Mutating a minibinder against a bacterial L,D-TPase domain protein

The target is a bacterial L,D-TPase catalytic domain-containing protein.

Target sequence: MSKLVNAFAWLIVVFSSAIYAEQNPISDMVVVEKSKRLLTVYAGYNPIASFKVALGRSPIGAKECAGDNKTPEGLFRVTEHKANSNYHRALRLSYPERIQSEFALAKGCEPGGDIMIHGLRNGLGWIGKFHSLMDWTRGCIALTNEEIEQIWALVPDGTKVEIRP

Starting binder sequence: DDEEVFDELEEEEEEEDGDGDVVITKSSFKKLEKVFEKNMIGDFDKDEKKKFRRYFKKLEKDPKKKSKLVRGLVKRFKKHRKKQ

A model of the two together, with the target as the first chain:
Amino acid sequence: MSKLVNAFAWLIVVFSSAIYAEQNPISDMVVVEKSKRLLTVYAGYNPIASFKVALGRSPIGAKECAGDNKTPEGLFRVTEHKANSNYHRALRLSYPERIQSEFALAKGCEPGGDIMIHGLRNGLGWIGKFHSLMDWTRGCIALTNEEIEQIWALVPDGTKVEIRP
Amino acid sequence: DDEEVFDELEEEEEEEDGDGDVVITKSSFKKLEKVFEKNMIGDFDKDEKKKFRRYFKKLEKDPKKKSKLVRGLVKRFKKHRKKQ
């Protein structure tokens, strides 16, 4: 009697988790550690995927102004999934937030925008993981085409993205 | 042009030293450097490209990293060519 009830409860939990993961990706946070060149996707406290990244070609320090070639730091959200990108696919981030806009205003510059997590330039996907031999973006966070497709599927719009030094 | 570089690298890649590292001429590795520079950092300024070239020179002197790079890019470019 109790063995049948426990097996049924186990099946319901497993089945529900699988359905939820397929239709609502289970990730709830992305963390980019700039010093490590590492992007990690989390479900709760559990890392469920991690990838080496390339950053803006001036990678030290947070982005402050348009054209500074720096990758932002702080807390953002995914605002858009772009299937049609010059970089294969992209996730748009909510840069600039109010704090970045206020800092740029105080410095007398524009904060910039169009900060994304994206793949490789169209036609260059064959370079694969070797793209990250150096930082080459203007501030975006670059992955391989295969990796952006994984994150594109795992990470819904609204997901928190924390970019750390 | 890139195809010619990778054809040359593929032929040289077939030769290995006693540790299994590829034997690639400095000339062929320089051509690979230029392919990567053109494709990935073509719009970089002179100082940025100079840093890249210094990094690539260090790779040329490291047999294991050089072998990993050459084998990896040859394999990936060959797969890319088949899809065309």

All structures and binding effects described here were predicted by computation, and none was measured.

Round 1 combined D43→E, E48→V and L73→M, after which the binder was predicted to bind much more weakly than the starting design, the initial reference. Binder D43, in a loop, had formed salt bridges with target R57 and R138, but the longer glutamate paired with target R121 instead. Valine at 48, in helix 3, still touched target R57 but had no charge to offer it. Methionine at 73, in helix 4, kept the leucine's contacts with target W126 and F130. The lost salt bridges were the likeliest cause, though the mutations were not separated.

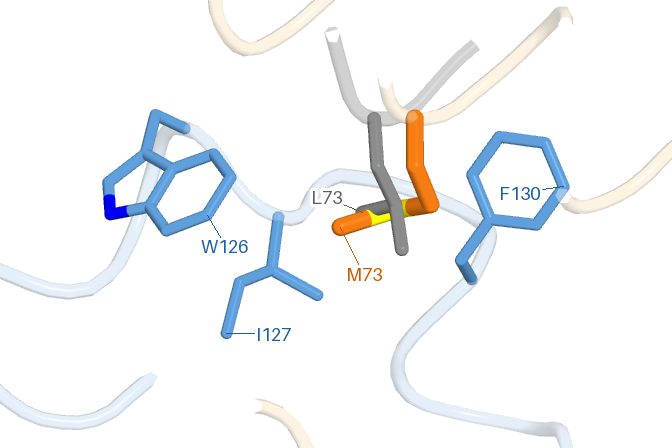
Binder L73→M beside target W126, I127 and F130, with the old side chain in gray, the new one in orange and target residues in blue. The close-ups each come from a single predicted structure, whose polar contacts are dashed; the discussion ignores those that don't recur across predictions.

Following E48→D alone in round 2, the modelled complex was much less stable. The aspartate kept the salt bridge with target R57, but binder D43 lost its own bridge to that arginine. This suggested that charge was not enough, and that glutamate's reach allowed both binder acids to share the arginine.

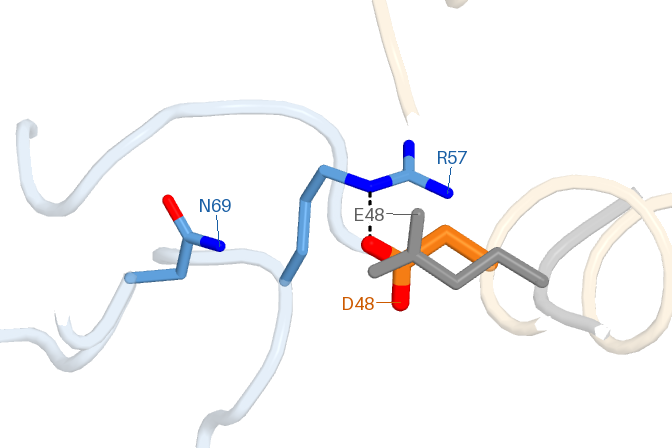
Binder E48→D with target R57 and N69.

In round 3 the M40→W variant, set against the reference, was predicted to be a weaker binder. The methionine, in helix 2, lay against target I127, H131 and W136. Tryptophan kept these and also reached target L120 and L124, so the contacts alone did not explain the decline. A flexible chain may simply have fitted this spot better than a rigid ring system.

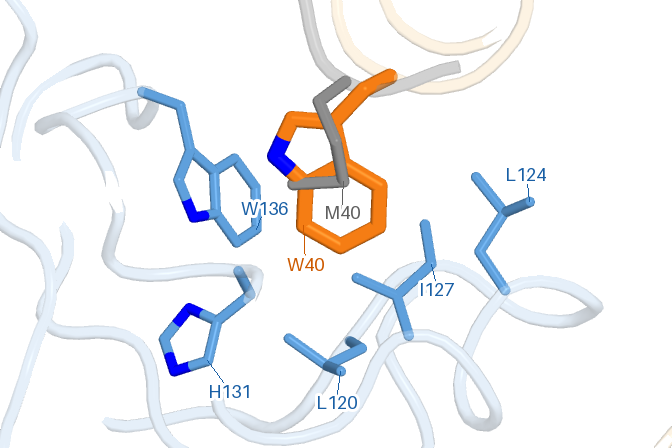
Binder M40→W among target L120, L124, I127, H131 and W136.

Round 4 compared F52→N with the reference: the variant's predicted binding was much weaker. The phenylalanine in helix 3 had rested on target M134, and with asparagine the binder could no longer be placed reliably on the target. A polar amide was probably a poor neighbour for that greasy side chain, since burying it means giving up hydrogen bonds to water.

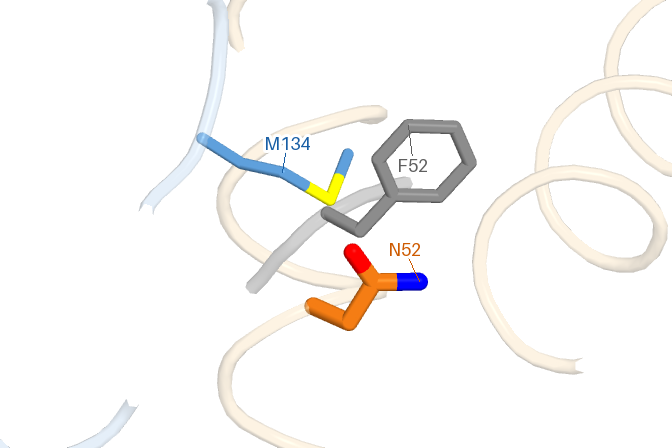
Binder F52→N with target M134.

After F36→G in round 5, the binder was expected to bind much more weakly. The ring in helix 2 had covered target F130 and L133, and no dependable bound structure emerged without it. Glycine removes the whole side chain and tends to loosen helices, so either effect could have contributed.

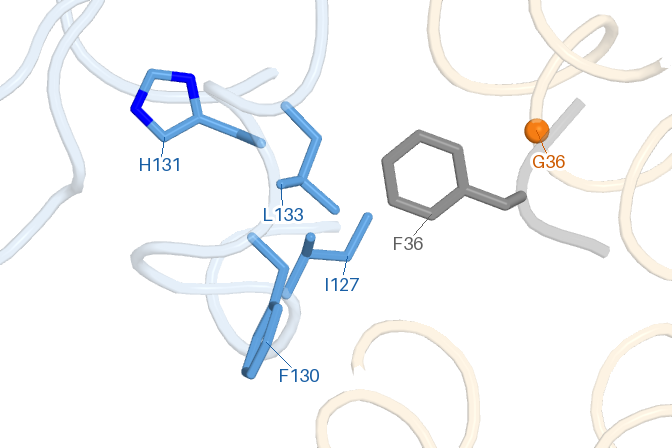
Binder F36→G with target I127, F130, H131 and L133.

Round 6 made I41→M, and the computed complex was more stable. This loop residue touched target M134 both before and after. The gains appeared elsewhere, as binder D43 made a backbone hydrogen bond to target R57 and binder L59 met target L133. The unbranched methionine perhaps let the loop and the adjoining helix settle more closely. This variant became the reference.

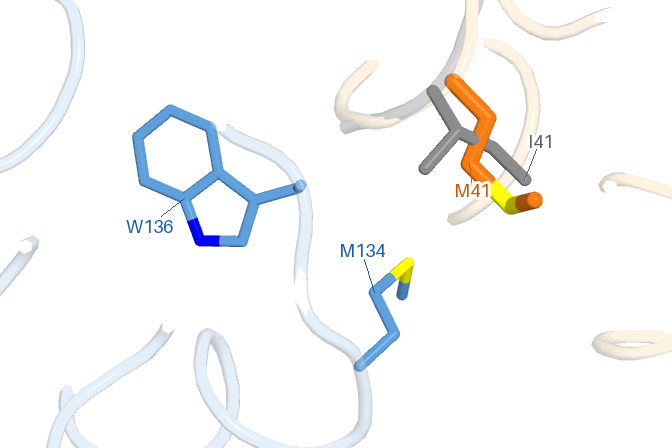
Binder I41→M beside target M134 and W136.

The round 7 variant, carrying F36→M, F52→V and E60→Q, was a weaker binder than the new reference in the prediction. Methionine at 36 only grazed target I127 and F130, whereas the ring had sat against target F130 and L133. Valine at 52 still reached target M134, and binder position 60 had no lasting contact in either form. Binder L59 also came away from target L133, and binder R76 from target G125 and G128. Thinner packing at 36 was a plausible cause, but was not isolated.

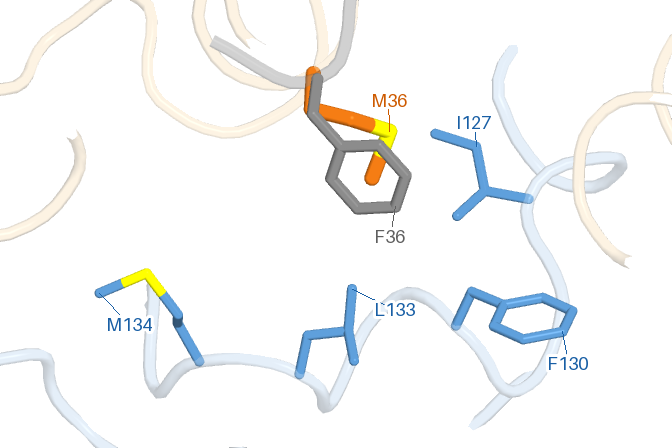
Binder F36→M with target I127, F130, L133 and M134.

Round 8 put E13→V against the reference, and the variant bound more weakly in the model. Neither side chain at this helix 1 position stayed in touch with the target, so the interface offered no explanation. Valine's poor fit to helices may have affected the binder's own fold.

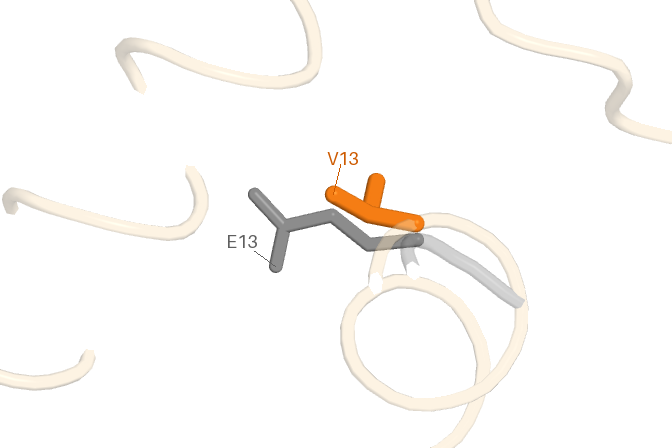
Binder E13→V, with no target residue near enough to be drawn.

Following E48→N in round 9, the binder was predicted to hold the target much more weakly. The neutral amide lost the salt bridge with target R57 and hardly reached that residue. Binder L59 also left target L133, and binder R76 lost its hydrogen bond to the backbone of target G125. Together with the valine and aspartate variants, this implied that position 48 needed both length and negative charge.

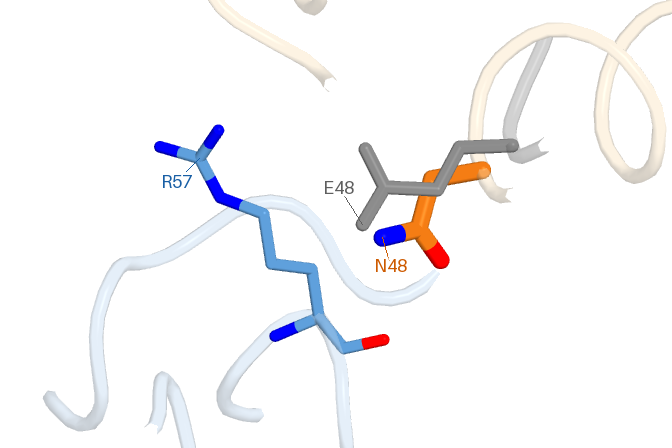
Binder E48→N beside target R57.

With F36→L, F44→W and R76→L in round 10, the modelled complex was far less stable. Its geometry was too uncertain to read new contacts from. In the reference, binder F36 had lain on target F130 and L133, and binder F44, in the loop, on target R57 and W136. Binder R76, in helix 4, had hydrogen bonded to the backbone of target G125 and W126 and formed a salt bridge with target E146. A leucine side chain can do neither, which may have mattered, although the other mutations could have shared the blame.

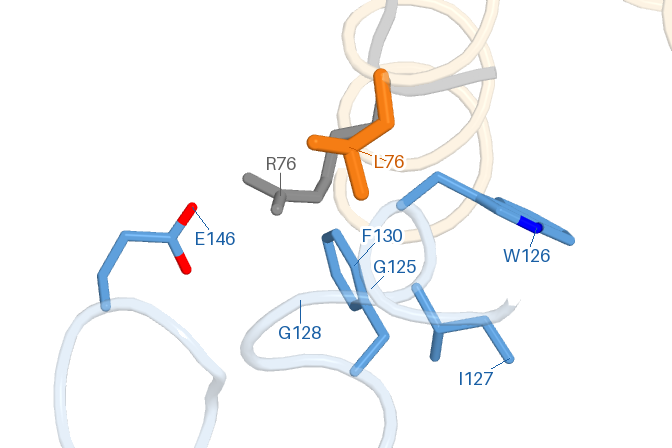
Binder R76→L, overlaid on the earlier design's pose, with target G125, W126, I127, G128, F130 and E146.

In round 11 the F52→A variant was predicted to be roughly equivalent to the reference as a binder. Alanine still touched target M134, and binder F56 now leaned on it too, while binder R76 lost its hydrogen bond to target G125. The neighbouring ring may have compensated for the missing one. That pointed to polarity more than lost bulk as the trouble with asparagine, although that earlier variant also lacked binder M41. The alanine was not carried forward.

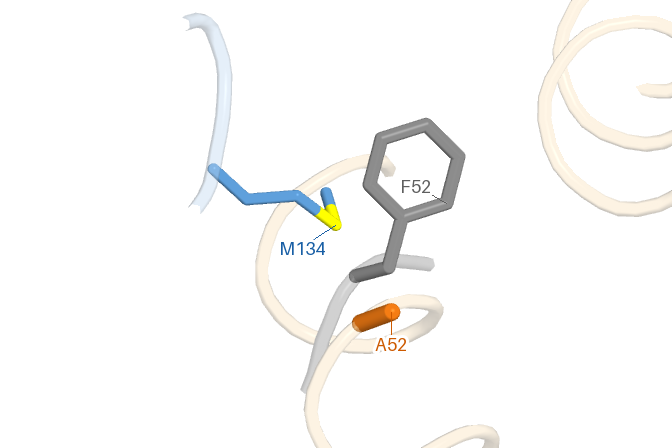
Binder F52→A with target M134.

Round 12 set Y55→L, F77→Y and H80→Y against the reference: the variant was computed to bind more tightly. Leucine at 55, in helix 3, kept the contact with target L133, and both new tyrosines in helix 4 lay against target W126, as their predecessors had. Binder L73 picked up target I127, while binder R76 drew back from target I127 and F130. Tyrosine may have matched the tryptophan ring better, or leucine its aliphatic partner, but no single mutation could be credited. All three were carried into the new reference.

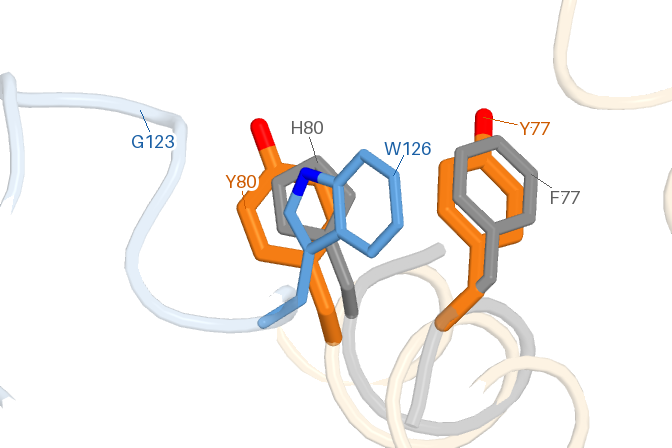
Binder H80→Y and F77→Y with target G123 and W126.

After Y77→W in round 13, the binder was expected to bind more weakly. The larger ring still met target W126, but binder L73 lost target I127, and binder R76 returned to target I127 and F130. This reversed the rearrangement of the previous round, suggesting that extra bulk at 77 changed how helix 4 sat.

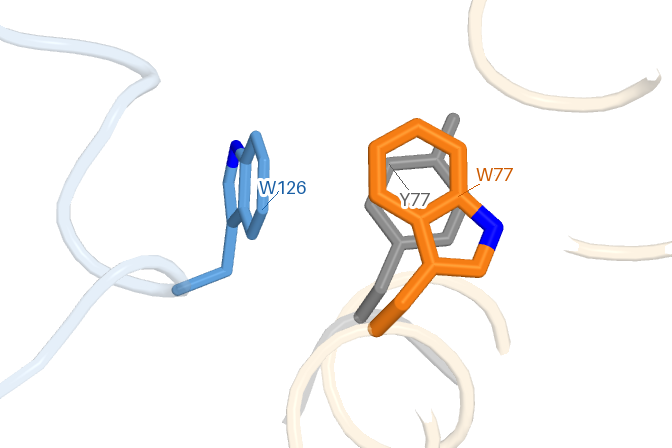
Binder Y77→W beside target W126.

Round 14 brought F36→V, R76→L and Y80→I, and the predicted complex was much less stable. No trustworthy binding arrangement was found. The mutations removed the ring lying on target I127, F130 and L133, the arginine holding the target backbone and E146, and a ring against target W126. Smaller aliphatic side chains presumably could not do those jobs, though their separate costs remained unknown.

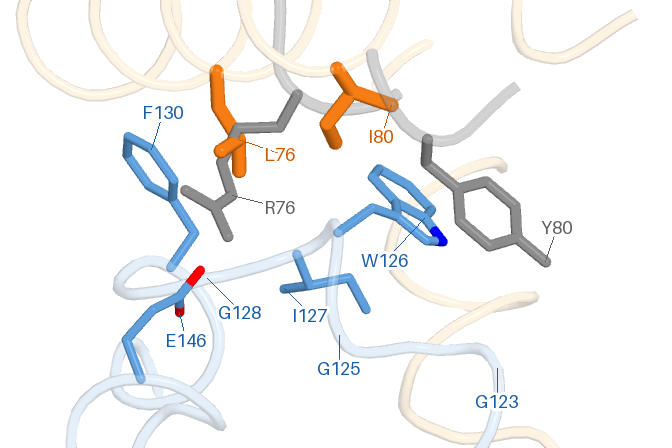
Binder R76→L and Y80→I with target G123, G125, W126, I127, G128, F130 and E146.

The round 15 variant, with M40→A, F52→W and F56→I, was a much weaker binder than the reference by prediction, and its position on the target was unresolved. Alanine was probably too short to reach target I127, H131 and W136 as methionine had. Tryptophan at 52 might also have crowded target M134. Binder F56 had only brushed target L133, so any cost there may have arisen within the binder.

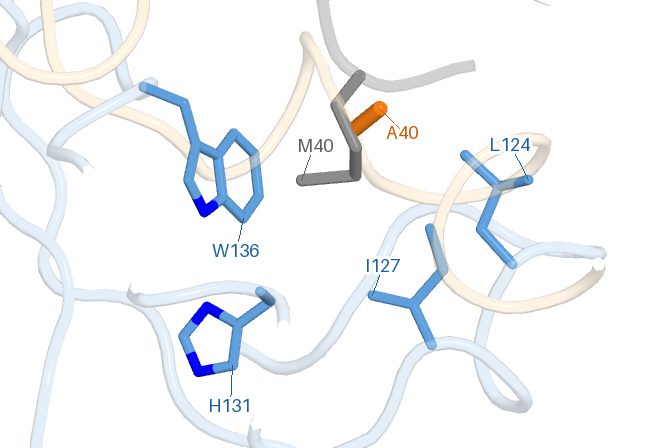
Binder M40→A, overlaid on the earlier design's pose, with target L124, I127, H131 and W136.

Round 16 compared D43→E, R76→F and Y80→W with the reference: modelled binding was much weaker. With no reliable complex, only the old contacts offered clues. Phenylalanine could not replace the arginine's hydrogen bonds or salt bridge, and glutamate at 43 had already strayed from target R57 and R138 in round 1. The effect of a larger ring against target W126 could not be separated out.

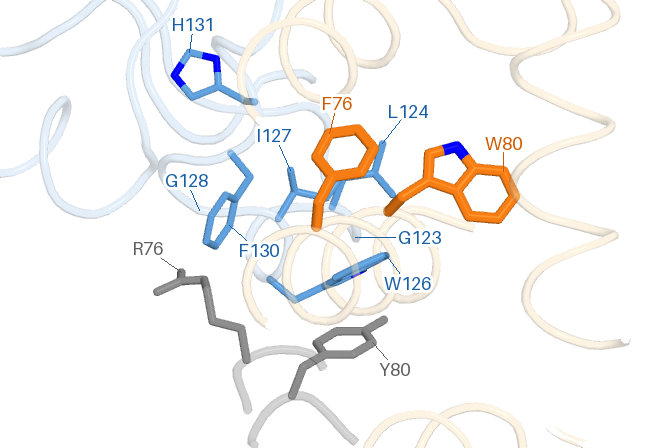
Binder R76→F and Y80→W, overlaid on the earlier design's pose, with target residues including W126, I127, G128 and F130.

Following L59→V, K68→L and Y77→L in round 17, the binder was predicted to bind much more weakly, and it had no well-defined placement. Binder K68, in helix 4, had sat near the like charge of target K129, so removing it might have relieved some repulsion. Any such benefit was apparently outweighed, perhaps by the smaller side chains facing target L133 and W126, or by the leucine at 68 itself.

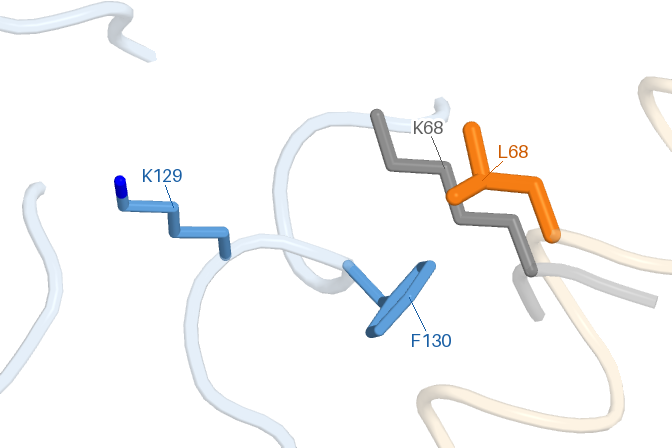
Binder K68→L near target K129 and F130.

With F44→S, E48→D and R76→Q in round 18, the computed complex was far less stable. Serine hydrogen bonded to target R57 but gave up the ring's packing against that residue and target W136. Aspartate touched target R57 without a salt bridge. Glutamine bonded to the backbone of target W126 and I127 but lost the pairing with target E146. Binder F36 and L59 also left target L133. Neutral hydrogen bonds seemed a poor exchange for the lost charge pairs and packing.

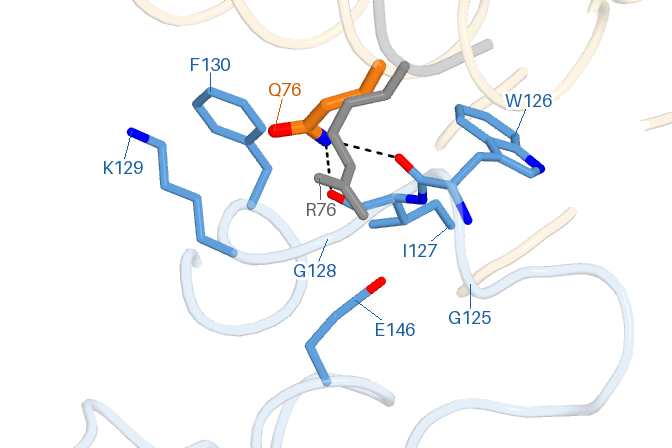
Binder R76→Q with target G125, W126, I127, G128, K129, F130 and E146.

The best design overall was the one from round 12, carrying I41→M, Y55→L, F77→Y and H80→Y. It was predicted to bind more strongly than the starting design, with a confidently modelled interface.

Final binder sequence: DDEEVFDELEEEEEEEDGDGDVVITKSSFKKLEKVFEKNMMGDFDKDEKKKFRRLFKKLEKDPKKKSKLVRGLVKRYKKYRKKQ

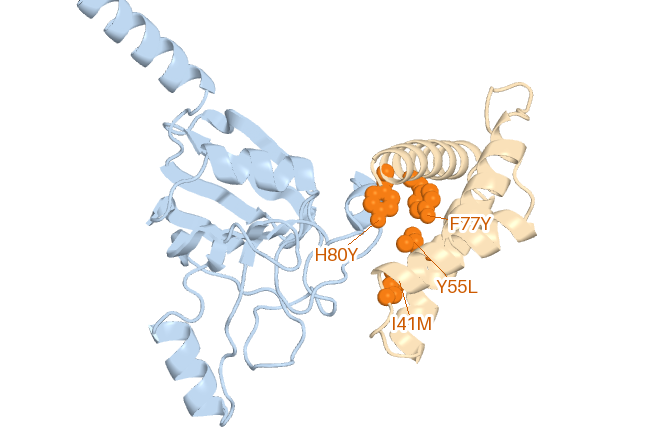
The whole final complex, with the target in pale blue, the binder in pale orange and the side chains that differ from the start as orange spheres.

Taken together, the predictions favored close hydrophobic cover over the target stretch from W126 to W136. On the binder, that meant phenylalanine at 36 against target I127, F130 and L133, methionine at 40 against target I127, H131 and W136, and methionine at 41 against target M134. The best design also placed leucines at 55 and 59 on target L133, leucines at 69 and 73 on target F130, and tyrosines at 77 and 80 on target W126, though the changes at 55, 77 and 80 helped only as a tested group. Binder position 52 tolerated a small nonpolar side chain.

The predictions also favored well-placed charges: binder D43 and E48 at target R57, with the aspartate also reaching target R138 and binder F44 packed alongside, and binder R76 engaging the target backbone and E146. The evidence was clearest for glutamate at 48, since 43, 44 and 76 were only changed alongside other positions. The predictions disfavored shortening or neutralizing that glutamate, removing the ring at 36, asparagine at 52, tryptophan at 40 or 77, and valine at 13, even though it lay away from the target.